# Swapping side chains on a minibinder for a Rid family hydrolase

The target was a Rid family hydrolase from an unclassified Streptomyces, possibly a single domain of it.

Target sequence: MSPRITRINPDRLHPTPGYHHITVVEAGRTAHLAGQCPLDRDGVLVGPGSLDAQIDQVAANALAALAAVGAEPDDVVRSVIYVCTDVTEVLGAAWRRLTASAIGPAFTTASTLLGVNRLGFTGQLVEVDLTAALP

Starting binder: SNGGRRFSPLTLDAEAKSEEEVKELMKEIGKAAEEAAKESSFPIKVYLAHVPRNSKLGPNGRDATVFYRADSKEAAEEYERILREKAKPYVQ

The two are predicted to dock like this:
């Protein structure tokens, strides 16, 4: 039986730090999550001025969103990480914290990491987009 | 159904009134979540114990949420019963 989700790093492409260049998904139901922001349930920013606190809140929000559709981090097949910074080292720190978090498996598939000038909520430093292949 | 695993968060009515209390509560609820998993009759994976807070660390009540995976409704119900008992000192 073919696996539902297949991760591929072709030999001709550079080695990757945890993610895979290609994720192949069997046909089925897909959940497209809205970008998860570091807001609490009342819509208030958690951790102003603290990227680490905001990452932790985004991870919790992502878990809640995945749980709502019966998915888990291992079901994620595509991720995009936006960090409000123009400093490469800050991007690396965000990557390390996200990959070490409870949603770390989400970043073993096709992943994109971007520094951006601004995100949609005042004081927001991080946002994570996830797509999950539902069982 | 997919016949597979389930992801069933549990929310507990727990409160933290400062950043320090949030960290301590997350630590203690996390310990309770792991101990409950060890006592469960079924495999349980604990992902995270999270205590939401607002940006001003107000005195409002907060829901502590344990994100876990159980492979059936029965497993989830048993785990949540055990977890609620262990978390009892921290719940309002």
């Amino acid at each position: 039986m073919s696996p539902r989700i297949t991760r591929i790093n072709p030999d001709r492409l550079h080695p990757t730090p945890g993610y895979h260049h290609i994720t192949v998904v069997e046909a089925g139901r897909t959940a497209h999550l809205a970008g998860q922001c570091p807001l609490d349930r009342d819509g208030v920013l958690v951790g102003p001025g603290s990227l680490d606190a905001q990452i932790d809140q985004v991870a919790a929000n992502a878990l809640a969103a995945l749980a709502a559709v019966g998915a888990e981090p291992d079901d994620v097949v595509r991720s995009v990480i936006y960090v409000c910074t123009d400093v490469t080292e800050v991007l690396g720190a965000a990557w390390r914290r996200l990959t070490a978090s409870a949603i770390g498996p989400a970043f073993t598939t096709a992943s994109t990491l971007l520094g951006v000038n601004r995100l949609g909520f005042t004081g927001q430093l991080v946002e994570v987009d996830l797509t999950a292949a539902l069982p | 159904s997919n016949g597979g695993r389930r992801f069933s968060p549990l929310t507990l009515d727990a409160e933290a009134k400062s950043e320090e209390e949030v960290k301590e509560l997350m630590k203690e609820i996390g310990k309770a979540a792991e101990e409950a998993a060890k006592e469960s009759s079924f495999p349980i994976k604990v992902y995270l114990a999270h205590v939401p807070r607002n940006s001003k660390l107000g005195p409002n009540g907060r829901d502590a949420t344990v994100f876990y995976r159980a492979d059936s409704k029965e497993a989830a119900e048993e785990y949540e019963r055990i977890l609620r008992e262990k978390a009892k000192p921290y719940v309002q």

Every structure and outcome described here was predicted by computer, and none was measured in an experiment.

## F7L

The binder's F7, on its first strand, lay against the target's L63, L66, A67 and A71. Swapping it for leucine left the modelled interaction essentially unchanged. L7 touched the target's A67 and E72 instead, so the aromatic ring seemed dispensable here. The starting binder remained the parent sequence, the best design so far and the basis for the next variant.

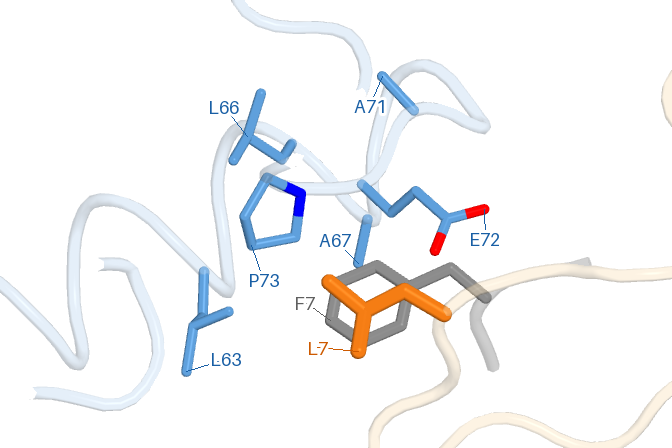
F7L is shown near the target's L63, L66, A67 and A71, with the old side chain in gray, the new one in orange and target residues in blue. Here and below, any dashes link polar atoms that lie close in one sampled model; the discussion ignores those that don't recur across predictions.

## R53L, S55Q and F67I

Three binder residues changed together. R53, on the second strand, grazed the target's D40 and A53, and S55, in the following loop, had no stable contact. F67, on the third strand, rested on the target's L63 and A64.

The modelled interaction got weaker, and the variant was dropped. It could not be placed reliably on the target. Isoleucine may have covered the target's helix less well than phenylalanine, but any of the swaps could have been responsible.

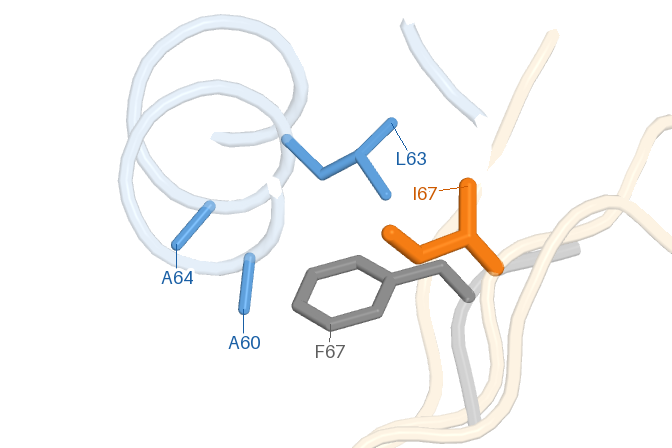
F67I is overlaid on the parent's pose beside the target's A60, L63 and A64.

## L48V, R53F and R69E

The binder's L48, on the second strand, sat against the target's A60 and L63. Binder R53 made only glancing contact, while R69, on the third strand, formed a salt bridge with the target's E72.

Together these swaps weakened the modelled interaction, and the parent was kept. No dependable pose emerged. Glutamate at 69 would face a like charge, and valine at 48 has less reach than leucine. Both were plausible costs, though neither was tested alone.

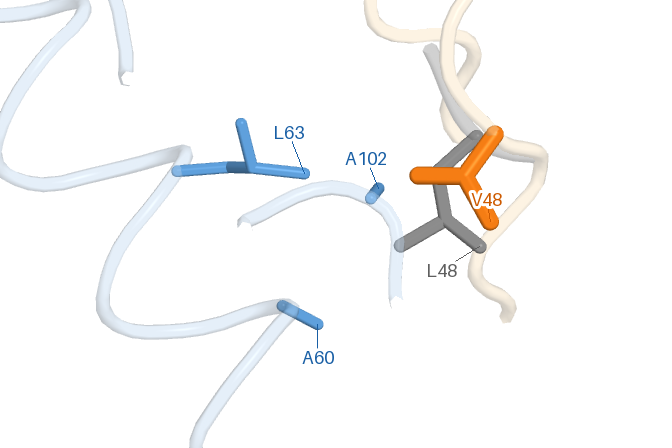
L48V is overlaid on the parent's pose near the target's A60, L63 and A102.

## P52Q

The binder's P52, late in the second strand, had no lasting contact with the target. With glutamine there, the modelled interaction became much stronger, and this variant became the parent sequence.

Q52 lay against the target's R41 and hydrogen-bonded to its Q57, while the binder's N54 also settled against R41. Glutamine has a flexible side chain ending in a neutral amide that can both donate and accept hydrogen bonds. That probably suited this polar spot, where a target loop lies beside the helix.

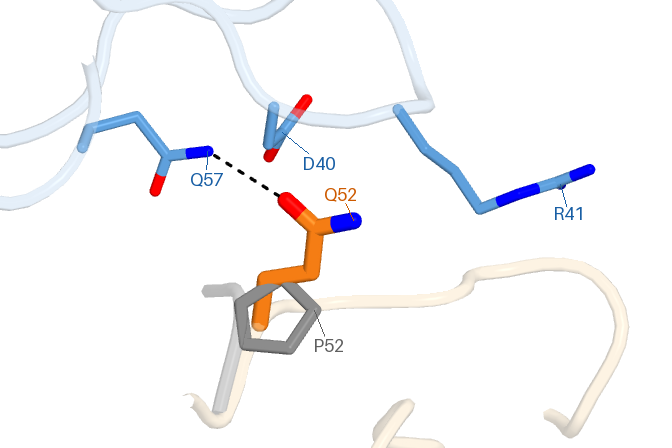
P52Q is shown with the target's D40, R41 and Q57.

## Q52K

Lysine next replaced the binder's Q52, which touched the target's R41 and hydrogen-bonded to Q57. The modelled interaction was far weaker, so glutamine stayed.

The prediction gave no trustworthy arrangement of the complex. Lysine's side chain cannot accept a hydrogen bond, and it would bring a positive charge close to the target's R41. Length and polarity alone were apparently not enough.

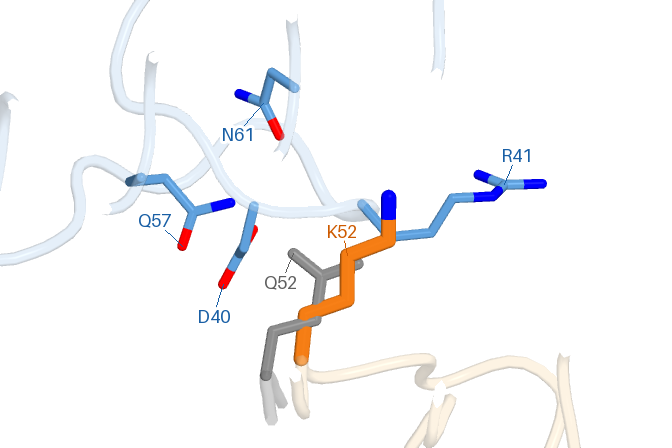
Q52K is shown with the target's D40, R41, Q57 and N61.

## F7L with Q52 in place

In the current parent, the binder's F7 touched the target's L63, L66, A67, A71, E72 and P73. Swapping it for leucine strengthened the modelled interaction this time, and L7 was carried forward.

L7 kept to the target's A67, A71 and E72, so the contacts offered no obvious explanation for the gain. Perhaps a smaller side chain fitted better once Q52 held the other end of the interface. The same swap could evidently fare differently in different parents.

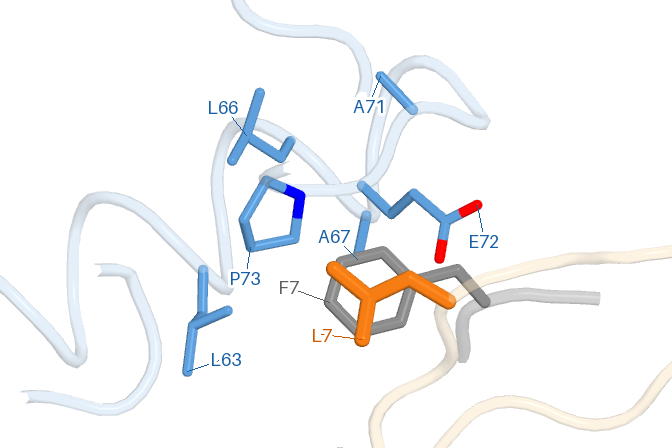
F7L is shown in the Q52 background with the target's L63, A67, A71 and E72.

## H50R

The binder's H50, midway along the second strand, hydrogen-bonded to the target's Q57 and rested on A60. Arginine in its place made the modelled interaction much weaker and was not kept.

R50 still touched the target's A60, but its hydrogen bond went to N61. Elsewhere, the binder's L7 reached the target's L63, and binder R53 lost a salt bridge with the target's D42. The longer side chain may have overshot Q57 and shifted the binder, which would explain changes so far from the swap.

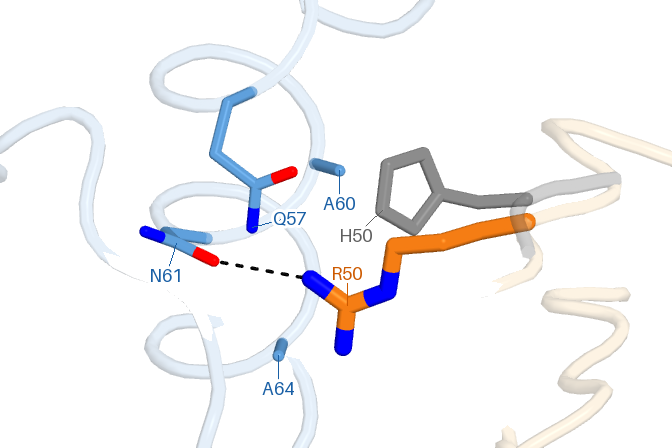
H50R is shown with the target's Q57, A60, N61 and A64.

## N54Y

The binder's N54, in the loop after the second strand, leaned on the target's R41. A swap to tyrosine gave a weaker modelled interaction, leaving the parent sequence as it was.

Y54 also leaned on R41, and binder R53 gained a backbone hydrogen bond to that residue and contact with the target's V46. However, binder Q52 lost its contact with the target's D40 and its hydrogen bond to Q57, and binder N2 left the target's P135. In this background, accommodating the ring seemed to cost Q52 its position.

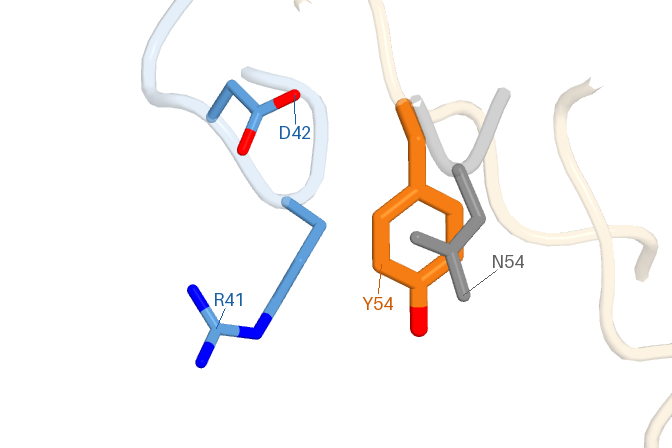
N54Y is shown beside the target's R41 and D42.

## N2Q, H50M and D63H

The binder's N2, near its amino terminus, touched the target's P135. Binder H50 contacted the target's Q57 and A60, and binder D63, on the third strand, formed a salt bridge with the target's R41.

With all three swapped, the modelled interaction weakened sharply, and the variant was set aside. Its pose was too uncertain to interpret. Methionine would be a poor hydrogen-bond partner for Q57, and histidine would remove the negative charge facing R41, but the blame could not be divided among the swaps.

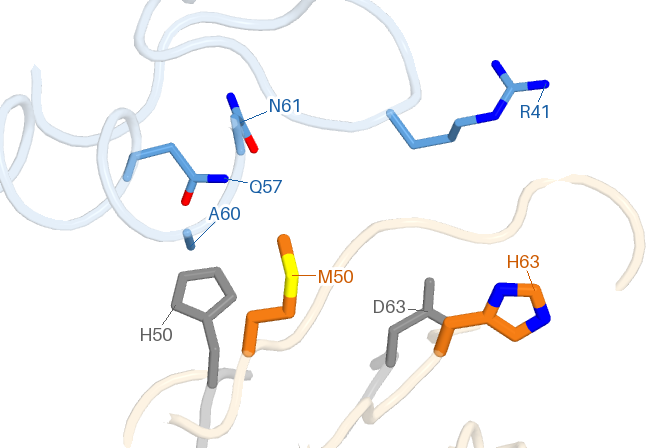
H50M and D63H are shown with the target's R41, Q57, A60 and N61.

## Y47H

The binder's Y47, on the second strand, lay against the target's L63 and P73 and hydrogen-bonded to E72. The modelled interaction got weaker with histidine, so tyrosine was retained.

H47 merely brushed the target's A102, and binder N2 again lost the target's P135. Tyrosine combines a broad ring for nonpolar packing with a far-reaching hydroxyl. The smaller, more polar histidine apparently could fill neither role.

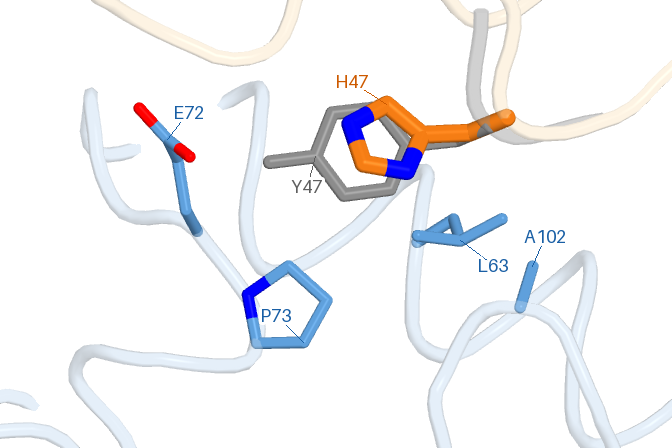
Y47H is shown with the target's L63, E72, P73 and A102.

## E15T, N54Y and R81A

This variant paired the tyrosine swap at binder N54, which touched the target's R41, with swaps at E15 on the first strand and R81 on the second helix. Neither of those binder residues had steady contact with the target. The combination produced a stronger modelled interaction and became the parent sequence.

Y54 lay against the target's R41, while T15 and A81 stayed clear of the interface. Binder R6 gained a hydrogen bond to the backbone of the target's A67. Binder K56 no longer sat near the like charge of R41, and binder R53 lost contact with the target's V44.

Because N54Y alone had weakened the prediction for the same parent, one or both distant swaps presumably mattered, perhaps by adjusting how the binder sat. The contacts did not show how.

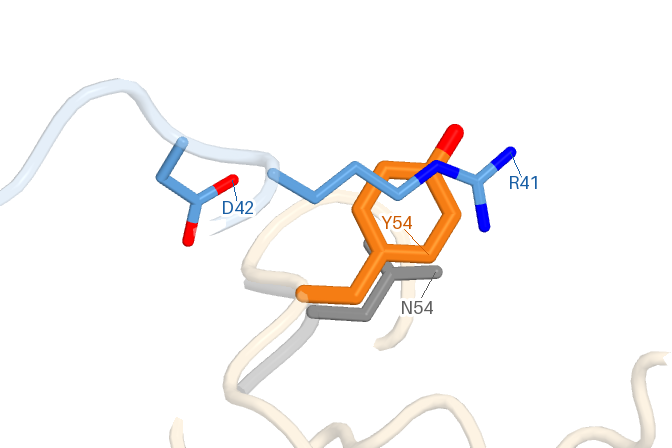
N54Y, made together with E15T and R81A, is shown beside the target's R41 and D42.

## Y54E

The binder's Y54, resting on the target's R41, was swapped for glutamate. This weakened the modelled interaction, and Y54 stayed.

Despite its opposite charge, E54 hardly reached R41. Binder Q52 also lost its packing against the target's D40 and R41 and its hydrogen bond to the R41 backbone. The nearby target acids D40 and D42 may have discouraged another negative charge. As with N54Y alone, the weaker result came with a disturbance at Q52.

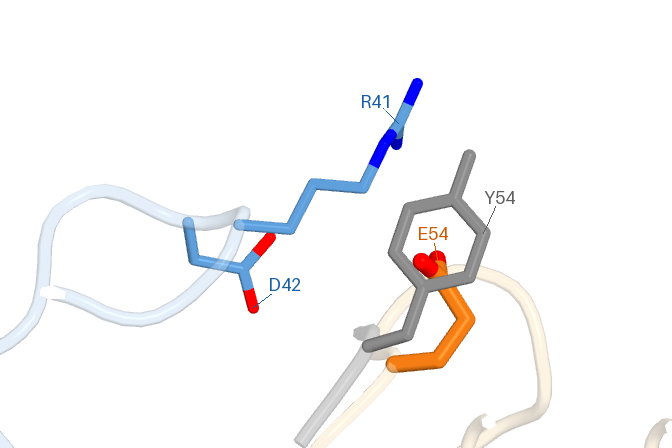
Y54E is shown beside the target's R41 and D42.

## L7Y

In this parent, the binder's L7 touched the target's A67 and E72. Tyrosine at that position led to a weaker modelled interaction and was discarded.

Y7 kept those contacts, reached the target's A71 and hydrogen-bonded to its backbone. Binder P9 also met the target's A67, while binder R6 lost its hydrogen bond there. Extra contacts did not ensure a better prediction. Leucine had matched or beaten phenylalanine too, suggesting that aromatic bulk offered no advantage at this edge.

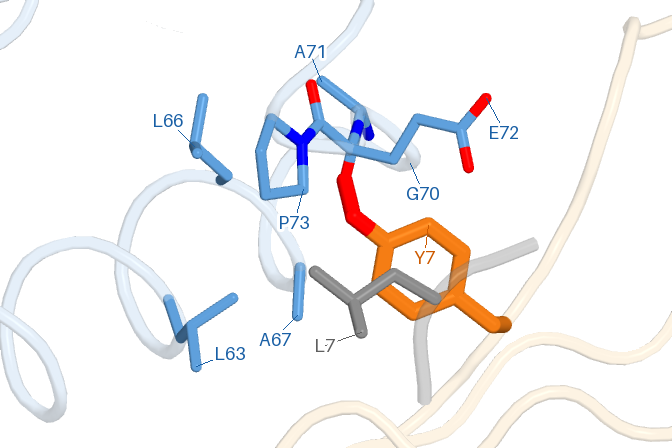
L7Y is shown with the target's A67, G70, A71 and E72.

## L48Y

The binder's L48, lying on the target's A60 and L63, was enlarged to tyrosine. The modelled interaction came out weaker, so the parent sequence kept leucine.

Y48 held both contacts and extended to the target's A102. Binder L7 and F67 picked up the target's L63 and A60, respectively, but binder Q52 lost its hydrogen bond to the backbone of the target's R41. A large ring in the middle of the interface may have tilted the binder away from that loop.

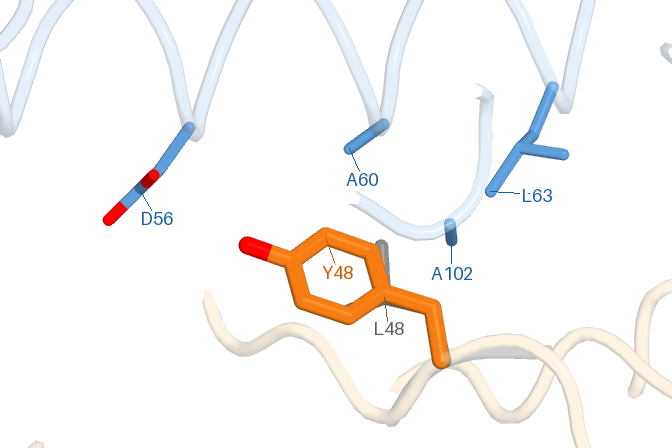
L48Y is shown with the target's D56, A60, L63 and A102.

## R5Q, R6K and Q52L

The binder's R5 only skimmed the target's E72, and binder R6 hydrogen-bonded to the backbone of the target's A67. Binder Q52 touched the target's D40 and R41 and hydrogen-bonded to both the R41 backbone and Q57.

A much weaker modelled interaction followed these swaps, and none was kept. The binder found no convincing pose. Q52L was a natural suspect, since leucine's side chain cannot form hydrogen bonds, but this variant did not isolate it.

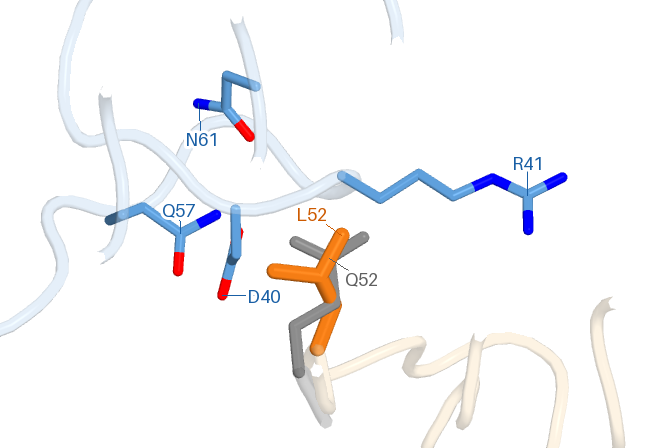
Q52L is shown with the target's D40, R41, Q57 and N61.

## R6K

Here the only swap was lysine for the binder's R6, the hydrogen-bond partner of the target's A67 backbone. The modelled interaction held about steady, and the parent was retained.

K6 made no persistent contact, so that hydrogen bond seemed to contribute little. This also pointed toward Q52L or R5Q as the source of the previous variant's loss.

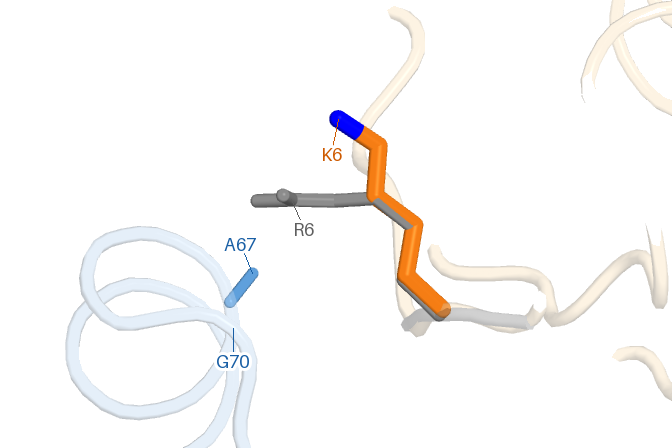
R6K is shown near the target's A67 and G70.

## R5D, L48Q and S55M

The binder's R5 lay just within reach of the target's E72, and binder L48 sat on the target's A60 and L63. Binder S55 hydrogen-bonded to the target's D42 through both its backbone and its side chain.

These swaps left the modelled interaction far weaker and were not carried forward. D5 had no stable contact, Q48 still lay on A60 and L63, and M55 touched D42 but kept only the backbone hydrogen bond. Binder L7 gained contact with the target's L63 and L66. A polar amide on a nonpolar patch, the missing serine hydroxyl and an acid near E72 could each have contributed.

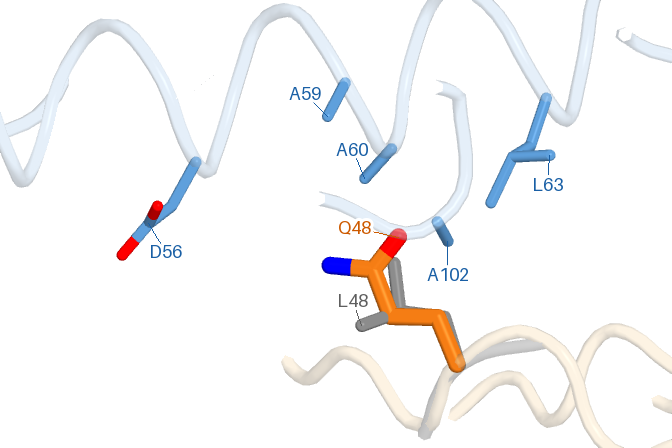
L48Q is shown with the target's D56, A59, A60, L63 and A102.

## The resulting design

The best design carried F7L, E15T, P52Q, N54Y and R81A. Its modelled interaction was far stronger than that of the starting binder, and its interface was predicted with confidence.

Final binder: SNGGRRLSPLTLDATAKSEEEVKELMKEIGKAAEEAAKESSFPIKVYLAHVQRYSKLGPNGRDATVFYRADSKEAAEEYEAILREKAKPYVQ

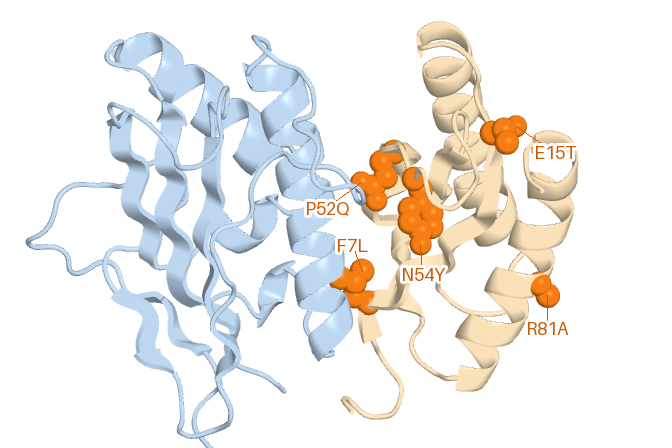
The whole final complex is shown with the target in pale blue, the binder in pale orange and the side chains that differ from the start as orange spheres.

## What this target wants from a binder

The predictions favored nonpolar cover over the target's A60, L63, A64 and A67, supplied by the binder's L7, Y47, L48 and F67. Leucine did better than tyrosine at both 7 and 48. Position 47 preferred tyrosine to histidine, probably because it could pack and also reach the target's E72.

Around the target's Q57 and its D40–D42 loop, the predictions favored well-placed hydrogen-bond partners, particularly binder H50 and Q52. Glutamine at 52 gave the largest predicted gain from a single swap. Tyrosine at 54 belonged to the best design, but was an improvement only in company with E15T and R81A.

The final model also paired binder R53 and S55 with the target's D42, binder D63 with the target's R41, and binder R69 with the target's E72. These positions and F67 were changed only in combinations, so their individual importance remained uncertain.

The predictions argued against arginine at 50, lysine at 52 and glutamate at 54, and against added bulk that gained local contacts while pulling Q52 away from its partners.